Editing a nanobody against a Rubrobacter DUF6883 protein

The target is a DUF6883 domain-containing protein from Rubrobacter: MGTGEPHPRSLPNYEAALLPEGKVRYPLRHPTKHHPFATLGFSEERGNWRELRAEIVEALPVHPATFRESTEWGRVYYVDIVIDGPAGKAAPARTGWIYLYGEDFRRLTTLYVKTTQWRRWEREGRI

The binder starts as this nanobody: QVQLQESGGGLVQAGGSLRLSCAASGRTDSINAMGWFRQAPGKEREFVATVFWDDDEKVYADFVKGRFTLSRDNAKNMVYLQMNSLKPEDTAVYYCGAMVVEDDDDDDELKFYWGQGTQVTVSS

Co-folded model of the target and the binder:
């Protein structure tokens, strides 16, 4: 199938993106940010952070990256994706990335569900 | 917000060692990474080393690998830079930096905080 071609503005070097276990699990442990992930079917109790990581990895070439800023630490990008969860629901999410000047690849810095957009999409019947 | 305080700078002969310390205070539960940068006179601030808080992954600039070692005290929000085999080219003000993820109701934002710097001078 032709679905393997990356978006023209996808995250540069997305194939080398680093998604550490701790970064992927962090929102699942967060006292409030975990709720929408749980609704999708991802939780610390279920232990399925690897499925969540796979969803993110598979989404990187599909969606455009947005350059945010250049800092002494490195360049900051966002990639907004759609996460399909094991509960049969899908939600918009933001992934944040930093490309450290001392590294050859992207590192995940933030991960959260865009709850305002999710509520809007549900009202509009889009998800 | 996060406040950062460096210490441990000074004058040392080439080939010598120094250990820099950085203490973080304030809203430290949101720290994503802490690290060291340096700025020599007339130059831009440059990356030296960082450690990511939740997985203890460390990244070093190519020019200092093998000579500098970054470590942290997990209990104290402290980061240390052990600098060995120092060269006159390492002379700079060394800054502690923190990358912080600040939670909002709907969004997270990256913020960057800096200490005041500590002078390292390496004499030949």
């Amino acid at each position: 199938m032709g679905t393997g071609e990356p978006h023209p503005r996808s995250l540069p070097n997305y194939e080398a993106a680093l998604l550490p276990e701790g970064k992927v699990r962090y929102p699942l442990r967060h006292p409030t940010k975990h709720h929408p992930f749980a609704t999708l079917g991802f939780s610390e109790e279920r232990g399925n952070w690897r499925e969540l990581r796979a969803e993110i990895v598979e989404a990187l070439p599909v969606h455009p990256a947005t350059f945010r800023e250049s800092t002494e630490w490195g360049r900051v990008y966002y990639v907004d994706i759609v996460i399909d969860g094991p509960a049969g629901k899908a939600a918009p999410a933001r992934t944040g990335w930093i490309y450290l000047y001392g590294e050859d690849f992207r590192r995940l810095t933030t991960l959260y569900v865009k709850t305002t957009q999710w509520r809007r999409w549900e009202r509009e019947g889009r998800i | 917000q996060v406040q950062l305080q460096e210490s441990g700078g000074g004058l040392v002969q080439a080939g010598g060692s120094l250990r820099l310390s950085c203490a973080a205070s304030g809203r430290t539960d949101s720290i994503n990474a802490m690290g060291w940068f340096r700025q020599a006179p007339g130059k831009e601030r440059e990356f030296v080393a960082t450690v990511f808080w939740d997985d203890d992954e460390k990244v070093y600039a190519d020019f200092v690998k093998g000579r500098f070692t970054l470590s942290r005290d997990n209990a104290k929000n402290m980061v240390y830079l052990q600098m060995n085999s120092l060269k006159p080219e390492d002379t700079a003000v060394y800054y502690c930096g923190a990358m912080v993820v600040e939670d909002d109701d709907d969004d997270d934002e990256l913020k960057f905080y800096w200490g005041q710097g500590t002078q390292v001078t390496v004499s030949s």

Numbering is sequential along each chain. All structures and binding effects here come from computation rather than experiment.

At the start, binder A33, F37, T50, M99, F112 and W114 surround W73, on a target loop. In CDR2, F52 and D55 meet target R107, while the acidic CDR3 reaches target H30, K33 and Y112. Each trial edits the parent, the best design so far, and is compared with it.

Trial 1. What do N32H, F52E and M99L do?

Prediction: a loss. Binder H32 hydrogen-bonds to target K23, which asparagine only grazed, and L99 stays against target W73. Binder E52 forms a salt bridge with target K23 but leaves target L100, so the polar links may not repay the lost aromatic contact.

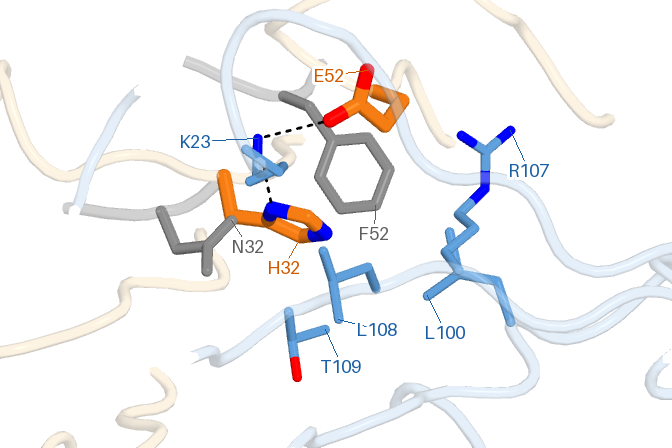
F52E and N32H near target K23, L100 and R107, with old side chains gray, new ones orange and target residues blue. Dashes in these pictures mark polar contacts in a single prediction; the text counts only contacts that most of the models share.

Trial 2. How do G97M and D108E fare?

Prediction: a large loss. Binder E108 keeps aspartate's contacts with target K33, T110 and Y112. Binder M97 puts a long side chain against target W73, where glycine had none, and may crowd it.

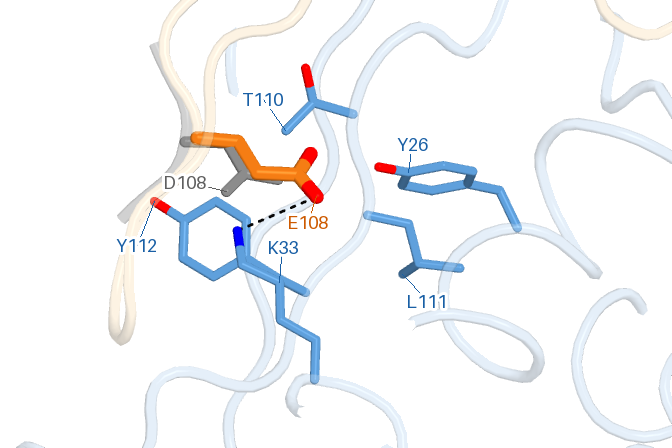
D108E beside target K33, T110 and Y112.

Trial 3. What follows from N32Y, A98S and D105Q?

Prediction: essentially no change, so the parent stays. Binder Y32 reaches farther than asparagine, hydrogen-bonding to target R107 and the L108 backbone. The other edited residues hardly meet the target, and binder L110 leaves target V76, perhaps offsetting the new bonds.

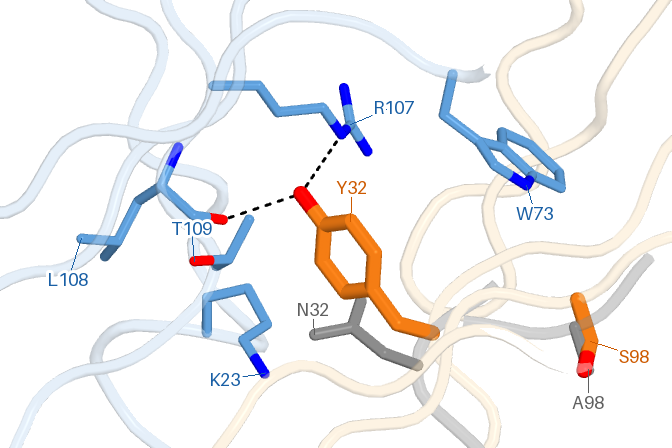
N32Y and A98S with target W73, R107 and L108.

Trial 4. What about G35V with V101H?

Prediction: a large loss. In the parent, G35 grazes target W73 and V101 rests on target T110. The edited binder cannot be placed reliably, so its contacts offer no explanation.

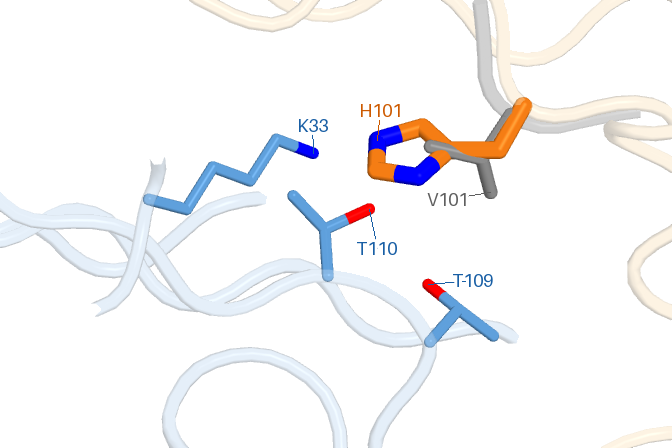
V101H near target K33, T109 and T110.

Trial 5. What comes of A98W and L110H?

Prediction: the pair brings a loss. Binder H110 keeps leucine's target partners, V76 and T109, and hydrogen-bonds to the latter. Binder W98 scarcely reaches target W73, which loses contact with binder T50; the added bulk may disturb its neighbours.

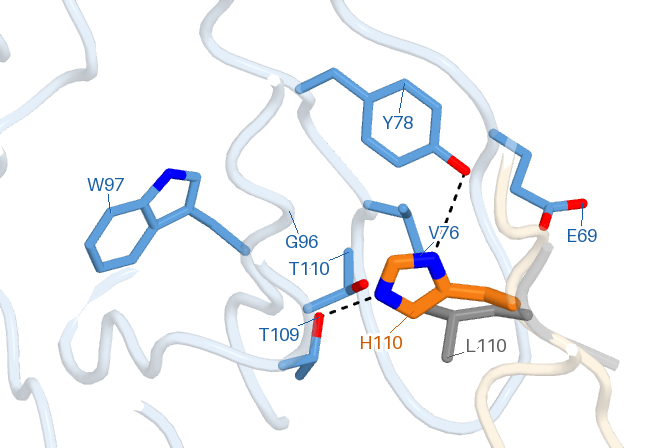
L110H among target V76, Y78 and T109.

Trial 6. How does the parent take D55R, D107S and F112L?

Prediction: with a loss. Reversing the charge at binder 55 removes its salt bridge to target R107, and the short S107 gives up a hydrogen bond to target Y112. Either could matter. Binder L112 still meets target T71 and W73.

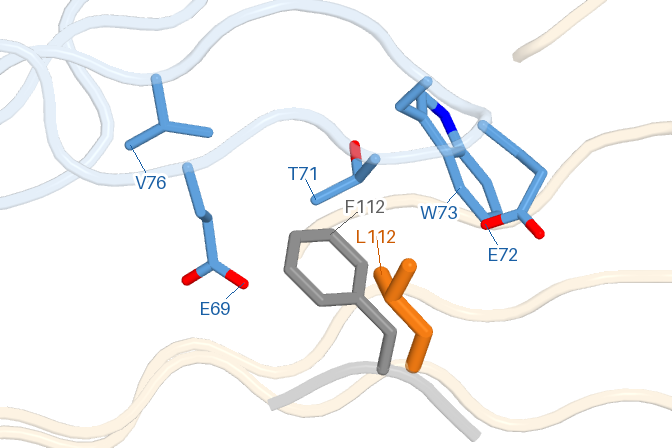
F112L beside target T71 and W73.

Trial 7. What is the effect of M34V, D107E and D108E?

Prediction: a gain, and all three carry forward. Binder E107 trades a hydrogen bond to target Y112 for one from its own backbone to target K33. Binder E108 loses its salt bridge to that lysine but bonds to the backbone of target L111, while binder V34 remains peripheral. Longer acids may fit better here, though no edit is isolated. Since D108E also appears in trial 2, G97M becomes the likelier cause of that loss.

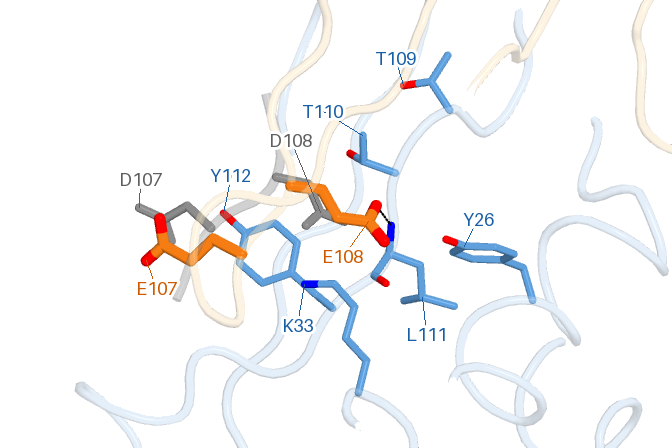
D107E and D108E with target K33, L111 and Y112.

Trial 8. What happens with N32D, G35A and L110F?

Prediction: a large loss results. Binder D32 gains a salt bridge to target K23, but F110 leaves target V76, and binder E108 loses its bond to target L111. Binder A35 adds a methyl group against target W73, possibly taking room the ring needs.

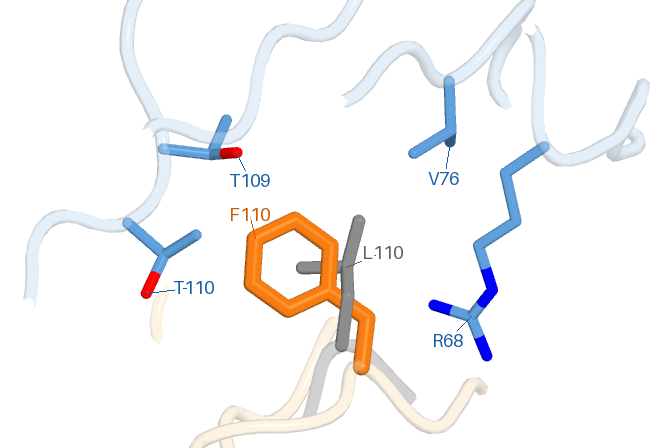
L110F near target V76, T109 and T110.

Trial 9. Where do T50K and D55K lead?

Prediction: to a loss. Binder K50 keeps contact with target W73 and adds a salt bridge to target E103, but K55 loses its hold on target R107, as does binder D54. A positive charge seems ill suited beside that arginine.

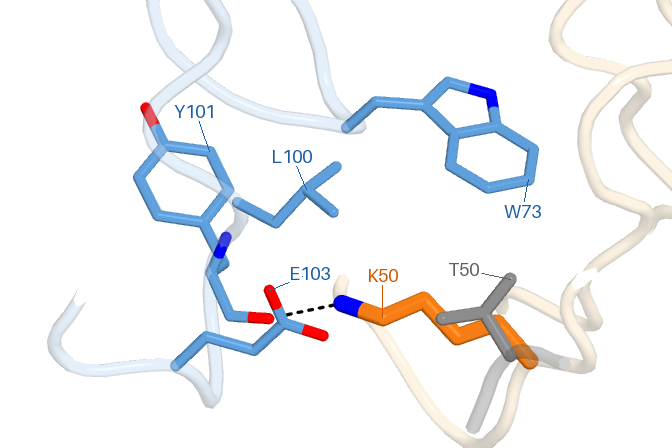
T50K with target W73, Y101 and E103.

Trial 10. How do N32Y and M99I fare together?

Prediction: a gain, making this the parent. Binder Y32 replaces glancing contacts with a ring lying against target K23 and T109, again hydrogen-bonding to target R107 and the L108 backbone. Binder I99 keeps target W73 but drops methionine's other partners. N32Y comes with no gain in trial 3, so the accompanying edits or the changed parent probably matter.

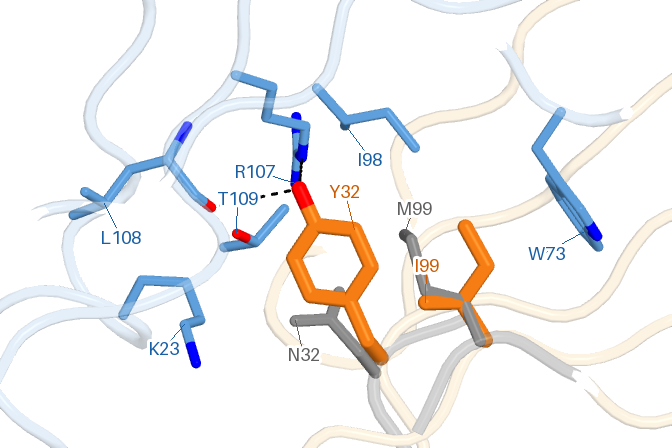
N32Y and M99I among target K23, W73, R107 and L108.

Trial 11. What do K58I, V100T and F112Y bring?

Prediction: a gain, and the parent takes all three. Binder Y112 keeps the ring contacts with target T71 and W73 and adds a hydrogen bond to target E69. Its hydroxyl is a plausible cause, since binder 58 and 100 have no lasting target contact before or after, though they could act indirectly.

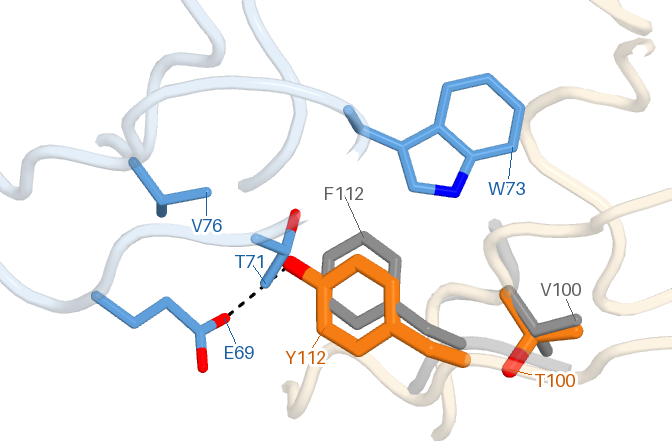
F112Y and V100T with target E69, T71 and W73.

Trial 12. What about A98F with E107D?

Prediction: a loss. Binder D107 keeps glutamate's contacts with target K33 and Y112, and F98, like alanine, only brushes target W73. These contacts do not explain the result, although elsewhere binder Y32 stops leaning on target R107.

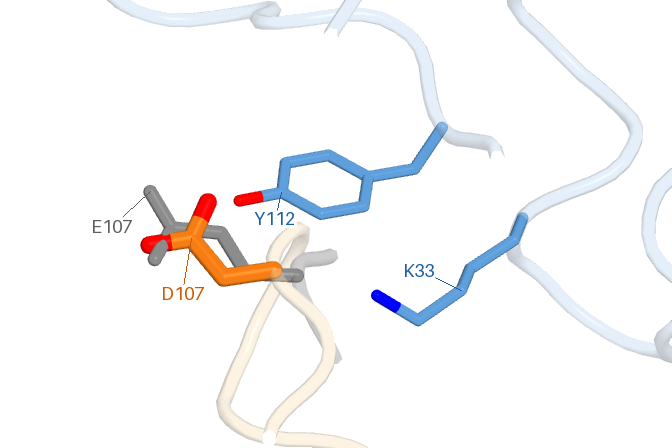
E107D beside target K33 and Y112.

Trial 13. What follows from D55N and I99P?

Prediction: the loss is large. Neutral binder N55 reduces the salt bridge with target R107 to a hydrogen bond. Binder P99 still touches target W73, but proline may distort the backbone, and CDR2 loses contacts with target F105.

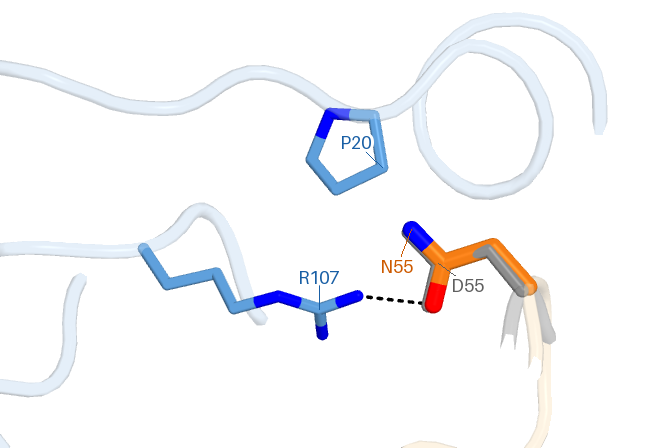
D55N near target P20 and R107.

Trial 14. How does the parent respond to F52Y and D54R?

Prediction: with a loss. Binder R54 lies against target Y26 instead of pairing with target R107, and Y52 loses phenylalanine's contact with target F105. Both charge pairing and nonpolar fit appear to suffer.

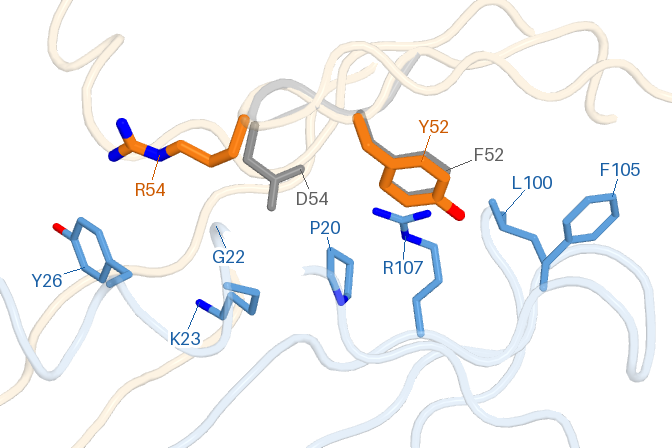
F52Y and D54R with target Y26, F105 and R107.

Trial 15. What comes of E57A and E108Q?

Prediction: about even, and the parent is retained. Binder A57 gives up target F105 and a salt bridge to target R107. Binder Q108 loses the parent's salt bridge to target K33 but keeps the bond to the target L111 backbone. Neither charge seems essential.

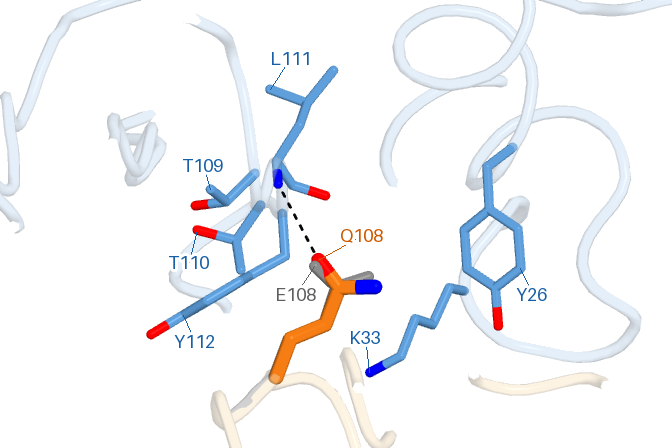
E108Q beside target K33, L111 and Y112.

Trial 16. What do G35S, F52W and E107L do?

Prediction: they give a large loss. Binder L107 preserves glutamate's contacts, and W52 exchanges target F105 for L100. Binder S35 hydrogen-bonds to target W73, but binder A33 loses that ring, again suggesting crowding when the glycine is replaced.

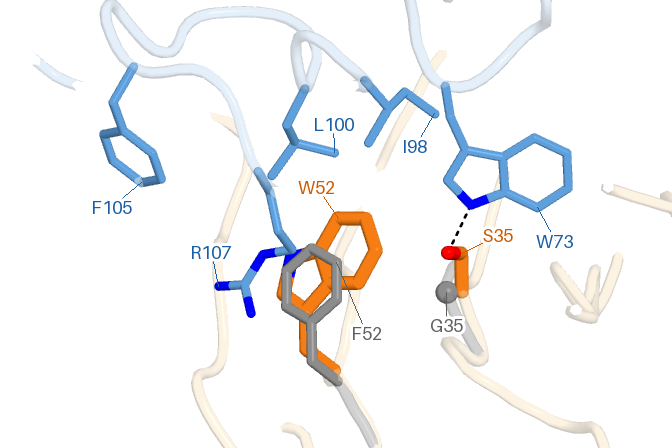
F52W and G35S with target W73, L100 and F105.

The best design comes from trial 11 and shows a large predicted gain over the start. It carries N32Y, M34V, K58I, M99I, V100T, D107E, D108E and F112Y: QVQLQESGGGLVQAGGSLRLSCAASGRTDSIYAVGWFRQAPGKEREFVATVFWDDDEIVYADFVKGRFTLSRDNAKNMVYLQMNSLKPEDTAVYYCGAITVEDDDDEEELKYYWGQGTQVTVSS

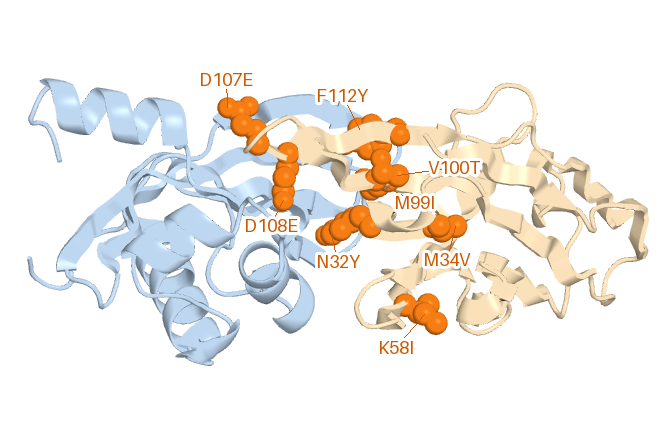
The final complex, with the target pale blue, the binder pale orange and side chains that differ from the start as orange spheres.

The predictions favor a binder that cradles target W73 with A33, F37, T50 and I99, plus a tyrosine at binder 112 that also reaches target E69. Around target R107, they favor acids at binder 54 and 55, phenylalanine at 52 and, in the right company, tyrosine at 32. In CDR3 they favor glutamates at 107 and 108 along target K33 and Y112, where reach may matter more than charge, and leucine at binder 110 against target V76.

Because the edits come in groups, what to avoid is an inference: any side chain at binder 35, bulk at 97 or 98, proline at 99, replacing F52, and positive charge at 54 or 55. An added hydrogen bond or salt bridge does not by itself ensure a predicted gain.